The target is a short chain dehydrogenase family protein from Mycobacterium.

Target sequence: MNNAAIPKRRAVTALKPDDVEEVMRVNFFAPMRMTLALLPRMLARRSGIVVNVSSVGGRLGITHEAAYCASKFALCGWSEAMAVDLAGTGVSVKLVQPGPVDTEIWDRPDNDEPLYRGPKVGADLVAEGIVAAIGSDRFEHYLPEVMALKDVVDAKNADLDAFIAGAAAMTWQ

Starting nanobody, numbered sequentially along its chain: QVQLQESGGGLVQPGGSLRLSCAASGTIADILRIGWYRQAPGKERELVASIFMASFKIYAESVEGRFTISRDNVKNTLYLQMNSLKPEDTAMYYCRDFDTDSWGQGTQVTVSS

Backbone model:
């Protein structure tokens, strides 16, 4: 299970390349290397479940989250391609997409203040969602279900220009 | 939890207009997703319109082009402007804060000739 993550909340106009590389290293390359190291044993047993915890920011570009979203989008694309390659092998892939989660990620130094000020998903709900994903035949799981985040992602994919215009509004706090 | 109260419902002829309001007890600008549902007699609640983040708007196909959702952060109020109303729009209309799954008590809209 790949769950460690770091943020870099910064407008793209102030973002440094080294910060983006560090976010990619921790949020994408580390779980990728871990998975490739473990995969041969899972394939030999014809048994295993890879659970990748991404974020709704892996399906939506969010203002001041360009580095974070890049890393989580990468994890989503990686997870999809893995699921295709592993079909019929006995090894399955699950992708979990939480909304805002109540963790220390919001308090990391050298990050701008979060623009989101609303309620955050408790870690217990994320853990329950991971357990549900392990027991499900579905690939992708958005959490919490009451926020209906899949509907937002579907609407964004149907009209990306509208999403970009709507998410770019300066008054969102 | 945010408390929500709808107003502005009523009886209107087909082709008429109504504007629904939803007053919030908390800061509406802090809500990631807020919107309107409706429930006709004997039917399930259905999404009518929602706003995600600042102004990304999502409409049900049945109301697109006729209804407009908006949010006034100064007045701390969510609106639904309903134009070209049809008998099929008759329902109890509810404001919902998706972040907390909080609902208002609803306001009745009746479209009748």
């Amino acid at each position: 299970m790949n769950n460690a993550a770091i943020p870099k909340r910064r407008a793209v106009t102030a973002l440094k390349p080294d910060d983006v590389e560090e976010v990619m290293r921790v949020n994408f390359f580390a779980p990728m290397r871990m998975t490739l190291a473990l995969l041969p044993r899972m394939l030999a047993r014809r048994s295993g479940i890879v659970v990748n915890v991404s974020s709704v920011g892996g399906r939506l570009g969010i203002t001041h989250e360009a580095a974070y979203c890049a890393s989580k989008f990468a994890l989503c694309g990686w997870s999809e391609a893995m699921a295709v390659d592993l079909a019929g092998t006995g090894v399955s892939v699950k992708l979990v997409q939480p909304g805002p989660v109540d963790t220390e990620i919001w308090d990391r130094p050298d990050n701008d203040e979060p623009l989101y000020r609303g309620p955050k998903v408790g870690a217990d709900l994320v853990a329950e969602g991971i357990v549900a994903a392990i027991g499900s035949d579905r690939f992708e799981h958005y959490l919490p279900e009451v926020m209906a985040l899949k509907d937002v992602v579907d609407a964004k994919n149907a009209d990306l220009d509208a999403f970009i215009a709507g998410a770019a509004a300066m008054t969102w706090q | 939890q945010v408390q929500l109260q709808e107003s502005g419902g009523g009886l209107v002829q087909p082709g008429g207009s109504l504007r629904l309001s939803c007053a919030a007890s908390g800061t509406i600008a802090d809500i990631l997703r807020i919107g309107w549902y409706r429930q006709a007699p004997g039917k399930e609640r259905e999404l009518v319109a929602s706003i995600f983040m600042a102004s990304f708007k999502i409409y049900a196909e049945s109301v697109e082009g006729r209804f407009t959702i908006s949010r006034d952060n100064v007045k701390n109020t969510l609106y639904l402007q309903m134009n070209s109303l049809k008998p099929e729009d008759t329902a109890m209309y509810y404001c919902r804060d998706f972040d907390t799954d909080s609902w208002g008590q609803g306001t009745q809209v009746t479209v009748s000739s």

None of these binders has been made or assayed, so every structure and binding effect here is a prediction.

## Variant 1: position 99

The binder's Asp99, in CDR3, rests against the target's Pro119. What follows from Asp99 to Trp?

The variant is about level with the starting design by the score, so that design remains the baseline. Trp keeps Pro119 and reaches the target's Lys120, Val121, Pro144 and Met147, while the binder's Ser55 loses a hydrogen bond to the backbone of target Gly166. The gain and loss may cancel.

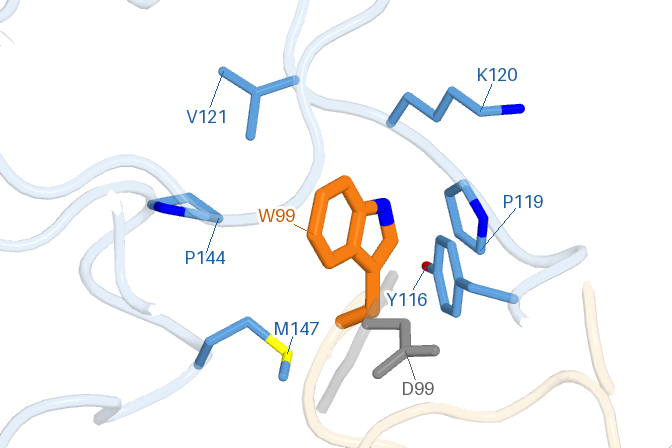
Asp99 to Trp near the target's Pro119, Val121 and Met147, with the old side chain gray, the new one orange and target residues blue. Only one of the repeated predictions is pictured each time, with dashes for its possible hydrogen bonds; a bond that most other predictions lack is treated as absent in the text.

## Variant 2: positions 32 and 55

The binder's Leu32, in CDR1, contacts the target's Pro100, Tyr116 and Met147. Its Ser55, in CDR2, hydrogen-bonds to target Gly166 through both backbone and side chain. How do Leu32 to Phe and Ser55 to Pro fare together?

A much weaker binder is expected, and no reliable complex emerges. Proline has neither a backbone NH nor a hydroxyl, which could disrupt the link to Gly166, but the bulkier Phe may also contribute.

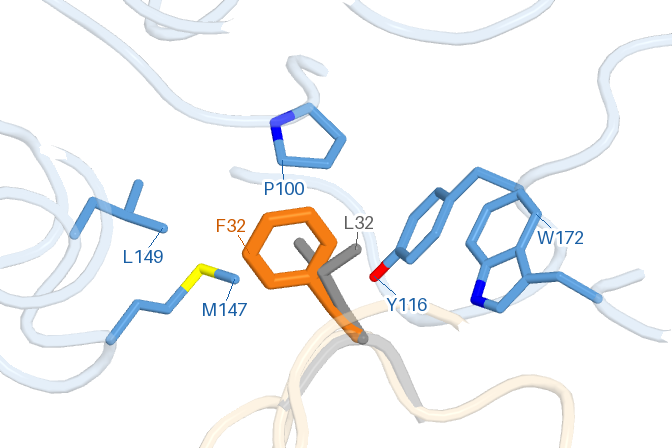
Leu32 to Phe beside the target's Pro100, Tyr116 and Met147.

## Variant 3: positions 33 and 55

The binder's Arg33, in CDR1, hydrogen-bonds to the backbone of target Ala148 and lies against Val152, while its Ser55 holds target Gly166. What comes of Arg33 to Met with Ser55 to Val?

By the score, the pair is far inferior, and the binder cannot be placed with confidence. Both mutations remove side-chain hydrogen-bond donors, so either could be responsible.

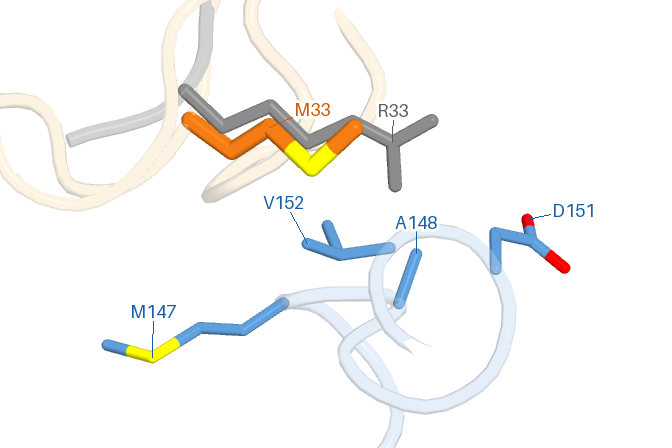
Arg33 to Met near the target's Ala148 and Val152.

## Variant 4: position 33

The binder's Arg33 again starts out touching the target's Ala148 and Val152. What does Arg33 to Asp do alone?

This variant is expected to be a far weaker binder and has no dependable binding position. Asp is short and cannot donate a hydrogen bond to a backbone carbonyl, which probably matters most. Its negative charge may also sit poorly near the target's Asp151.

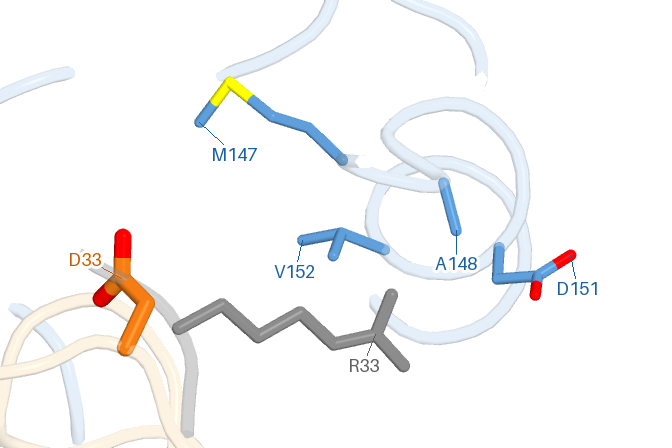
Arg33 to Asp near the target's Ala148, Asp151 and Val152.

## Variant 5: positions 56 and 98

The binder's Phe56, in CDR2, lies across the target's Val152, Ala155, Lys156, Ala162 and Phe163. Its Phe98, in CDR3, meets target Met147 and Ala148. What is the effect of Phe56 to Met with Phe98 to Ile?

The result is greatly inferior by the score, with the placement unresolved. Both replacements are hydrophobic, so the broad, flat shape of a ring probably matters at one or both positions.

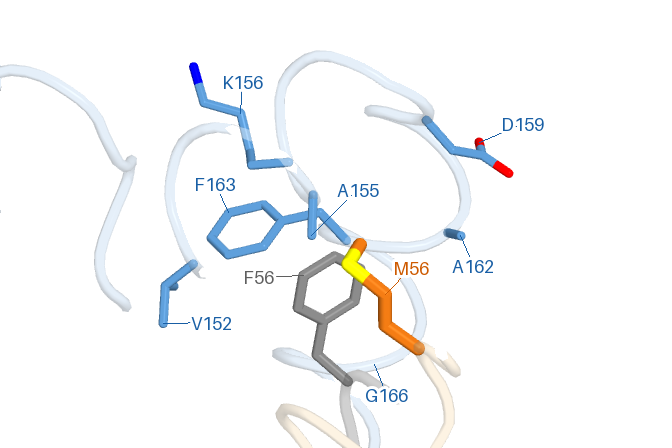
Phe56 to Met among the target's Val152, Ala155, Lys156 and Phe163.

## Variant 6: position 99

The baseline still has Asp99 against the target's Pro119. How does Asp99 to Leu compare?

Predicted binding is essentially unchanged, and the baseline stays. Leu touches the target's Pro119, Pro144 and Met147, but the binder's Phe98 loses target Ala148 and its Asp101 loses target Val146. The loop may be trading one set of contacts for another.

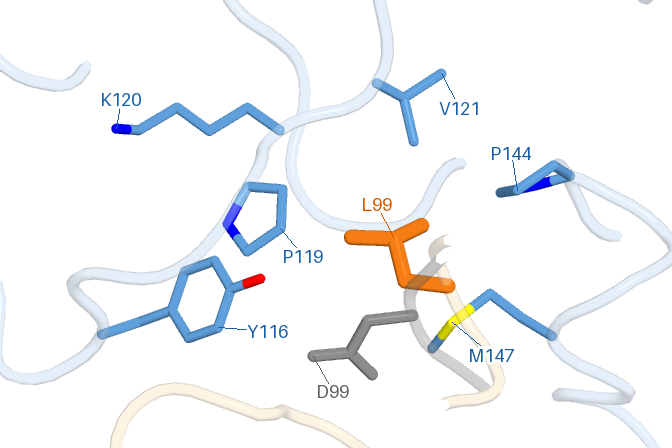
Asp99 to Leu near the target's Pro119, Pro144 and Met147.

## Variant 7: position 34

The binder's Ile34, in CDR1, makes no consistent contact with the target. What happens with Ile34 to Met?

The variant is expected to be a much weaker binder, and no convincing complex forms. Target contacts do not explain this. Ile34 may support the loop carrying the binder's Leu32 and Arg33.

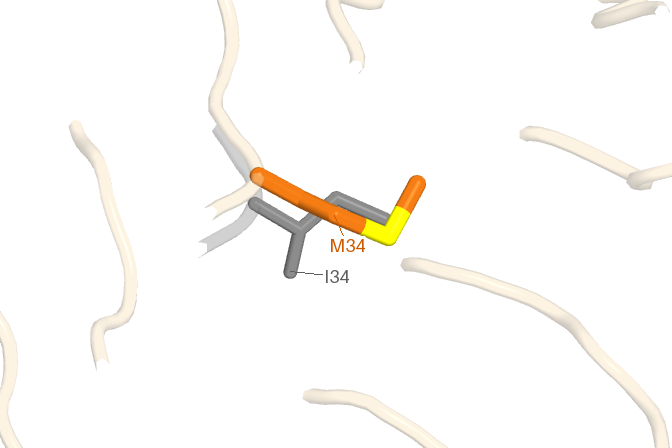
Ile34 to Met, with no target residue close enough to be drawn.

## Variant 8: positions 98 and 100

In CDR3, the binder's Phe98 contacts the target's Met147 and Ala148, and its Thr100 contacts target Pro119. Where do Phe98 to Pro and Thr100 to Val lead?

They give a far inferior design by the score, with no trustworthy placement. Proline removes the aromatic ring and constrains the backbone, making it the likelier cause, though Val is not tested separately.

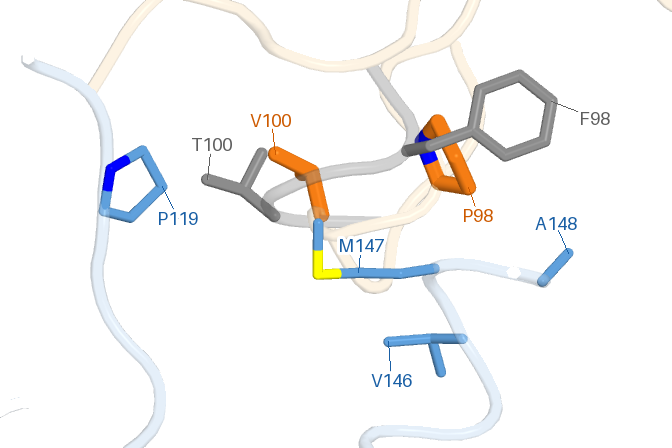
Phe98 to Pro and Thr100 to Val near the target's Pro119, Met147 and Ala148.

## Variant 9: position 32

The binder's Leu32 sits among the target's Pro100, Tyr116 and Met147. What is the result of Leu32 to Tyr?

The score puts it roughly on a par with the baseline, which is retained. Tyr keeps Tyr116 and exchanges Pro100 and Met147 for target Trp172. A ring can apparently be accommodated here, which shifts suspicion in variant 2 toward Ser55 to Pro without settling the matter.

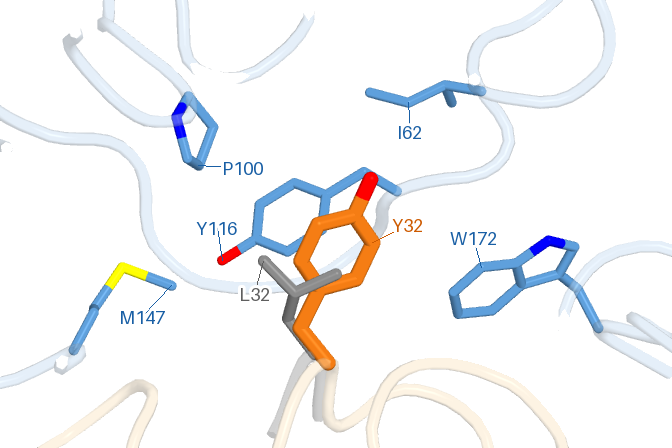
Leu32 to Tyr near the target's Pro100, Tyr116, Met147 and Trp172.

## Variant 10: positions 52 and 54

In CDR2, the binder's Phe52 touches the target's Leu60, Val152 and Phe163, and its Ala54 touches target Trp172. How do Phe52 to Tyr and Ala54 to Pro perform?

The variant is expected to be a stronger binder and becomes the baseline. Tyr keeps the same partners, while Pro now lies against the target's Gly166, Ala167, Ala169 and Met170. The binder's Ser55 gives up its side-chain hydrogen bond to Gly166 but keeps the backbone one and nestles against that residue. Proline may steady the turn and broaden its contact, although the credit belongs to the pair.

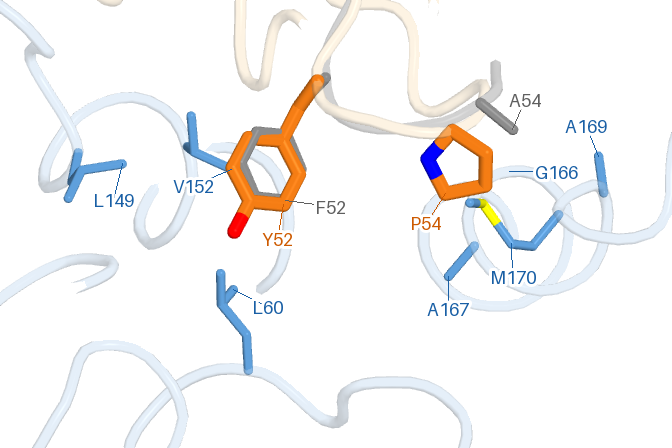
Phe52 to Tyr and Ala54 to Pro near the target's Leu60, Val152, Gly166 and Ala167.

## Variant 11: positions 32 and 33

The binder's Leu32 contacts the target's Pro100, Tyr116 and Met147, and its Arg33 contacts target Ala148 and Val152. What do Leu32 to Phe and Arg33 to Ala do to the new baseline?

They leave it far inferior by the score, with its position on the target uncertain. Since Tyr was tolerated at 32 and Asp at 33 was not, losing the arginine's reach and hydrogen bond is the more plausible cause.

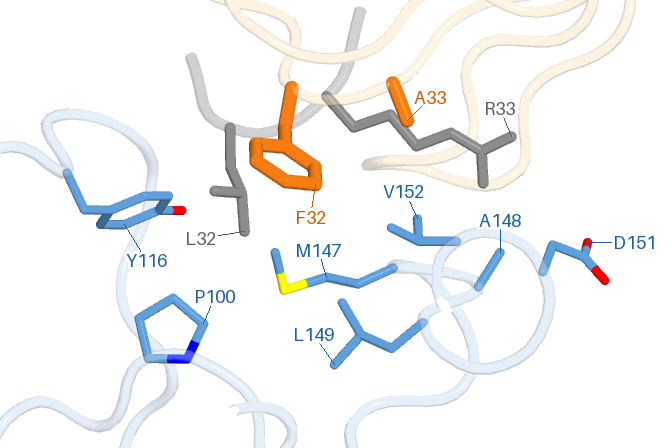
Leu32 to Phe and Arg33 to Ala near the target's Tyr116, Met147, Ala148 and Val152.

## Variant 12: positions 98 and 100

The binder's Phe98 lies on the target's Met147 and Ala148, while its Thr100 now only grazes target Pro119. What comes of Phe98 to Tyr with Thr100 to Arg?

This pair is superior by the score, and both mutations enter the baseline. Tyr preserves the ring's contacts, and Arg settles against Pro119. Its longer side chain may reach that residue more easily, but the two contributions cannot be separated.

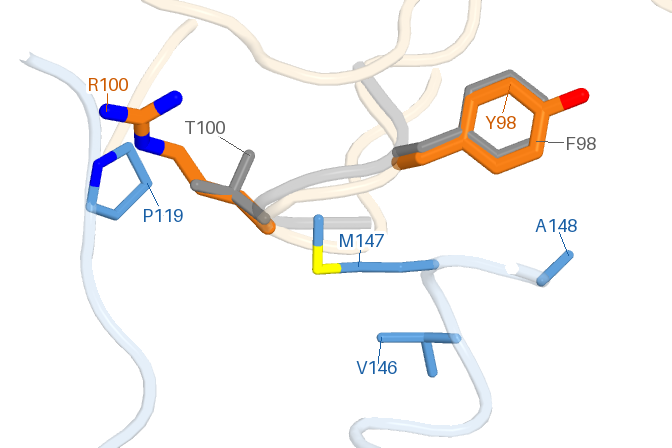
Phe98 to Tyr and Thr100 to Arg near the target's Pro119, Met147 and Ala148.

## Variant 13: positions 52 and 100

The binder's Tyr52 meets the target's Leu60, Val152 and Phe163, and its Arg100 meets target Pro119. How do Tyr52 to Leu and Arg100 to Met fare?

The expectation is a far weaker binder, with no well-defined complex. Leu may fill the hydrophobic patch less well than Phe or Tyr, though removing the charge at 100 could also matter.

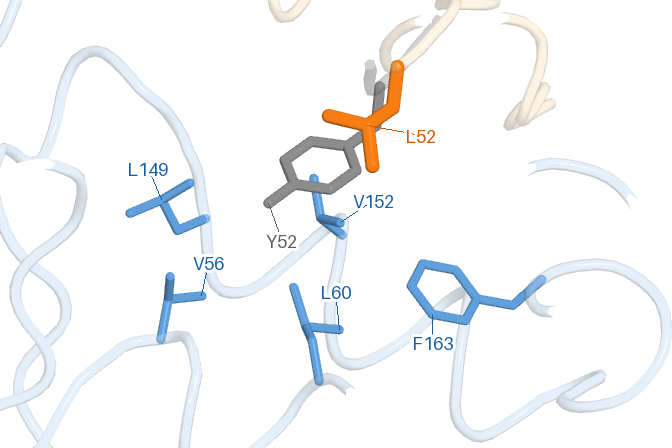
Tyr52 to Leu near the target's Leu60, Val152 and Phe163.

## Variant 14: position 99

The binder's Asp99 still touches only the target's Pro119. What does Asp99 to Phe bring?

A stronger binder is expected, and Phe99 joins the baseline. The ring contacts the target's Pro119, Lys120, Val121 and Met147. The binder's Arg33 gains a hydrogen bond to the Met147 backbone, while its Tyr52 loses target Phe163.

This largely nonpolar patch probably suits Phe better than a charged Asp. Hydrophobicity alone is not a sufficient explanation, because Trp and Leu brought no gain. They were tried on the starting design, so either Phe's shape or the intervening mutations could account for the difference.

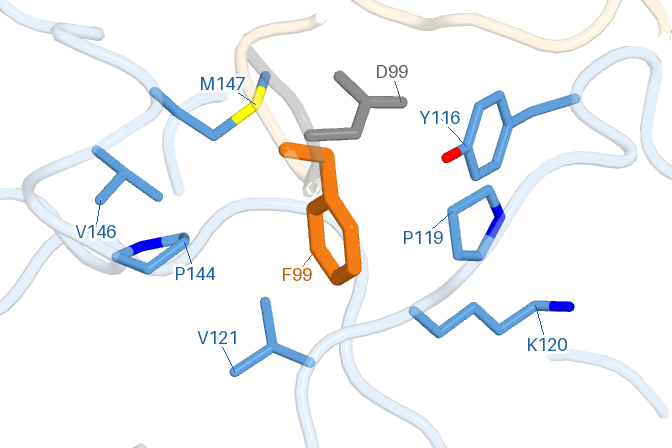
Asp99 to Phe near the target's Pro119, Lys120, Val121 and Met147.

## Variant 15: positions 33 and 98

The binder's Arg33 now hydrogen-bonds to the backbone of target Met147 and Ala148 and touches Val152. Its Tyr98 rests on target Met147. What follows from Arg33 to Ser with Tyr98 to Phe?

By the score, the variant is far inferior, and no credible placement is found. Phe98 was compatible with earlier baselines, so the likelier cause is that Ser is too short to replace the arginine's hydrogen bonds.

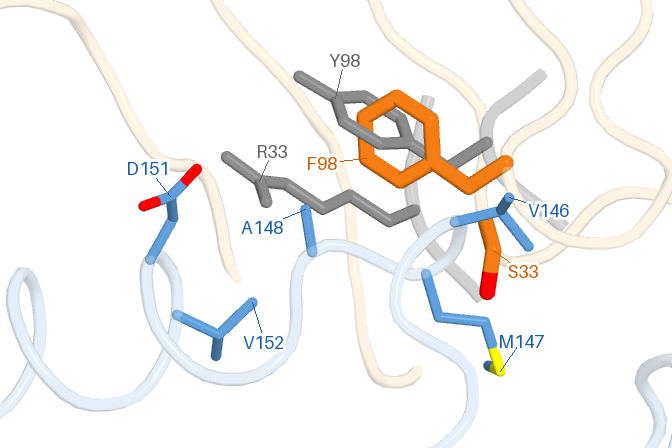
Arg33 to Ser and Tyr98 to Phe near the target's Met147, Ala148 and Val152.

## The resulting design

The best design is variant 14, carrying Phe52 to Tyr, Ala54 to Pro, Phe98 to Tyr, Asp99 to Phe and Thr100 to Arg. It is expected to be a much stronger binder than the starting nanobody, although its modelled interface is only moderately certain.

Its sequence: QVQLQESGGGLVQPGGSLRLSCAASGTIADILRIGWYRQAPGKERELVASIYMPSFKIYAESVEGRFTISRDNVKNTLYLQMNSLKPEDTAMYYCRDYFRDSWGQGTQVTVSS

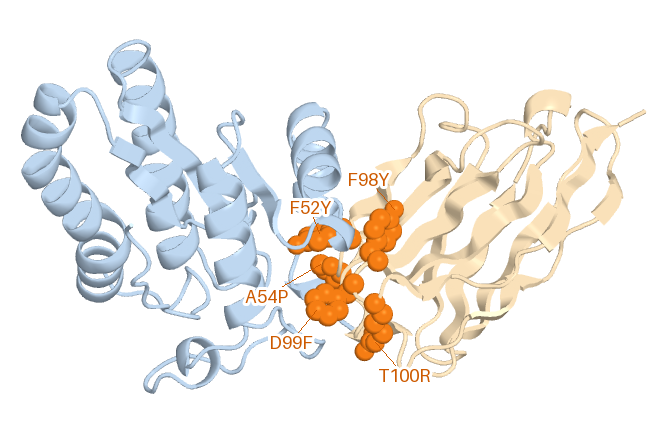
The whole final complex, with the target pale blue, the binder pale orange and the side chains that differ from the start as orange spheres.

## What this target wants

The predictions favor a binder that covers the target's hydrophobic patches and hydrogen-bonds to its exposed backbone. In CDR1, they favor Arg33 reaching the backbone of target Met147 and Ala148, Leu or Tyr at 32 against target Tyr116, and Ile at 34.

In CDR2, they favor aromatic rings at 52 and 56 around target Val152, with Tyr52 accompanied by Pro54 near target Gly166 and Ala167. Ser55 supplies a backbone hydrogen bond to Gly166.

In CDR3, they favor a ring at 98 on target Met147 and Phe at 99 against target Pro119 and Val121. Arg100 helps in combination with Tyr98, though it has no steady target contact in the final model. The binder's Arg96 and Asn73 also hydrogen-bond to the backbone of target Val146 and Gln173 respectively, but neither was varied.

The predictions argue most consistently against replacing Arg33, and also against Met at 34. They discourage Pro or Val at 55 and non-aromatic residues at 52, 56 or 98, although those warnings rest on paired mutations.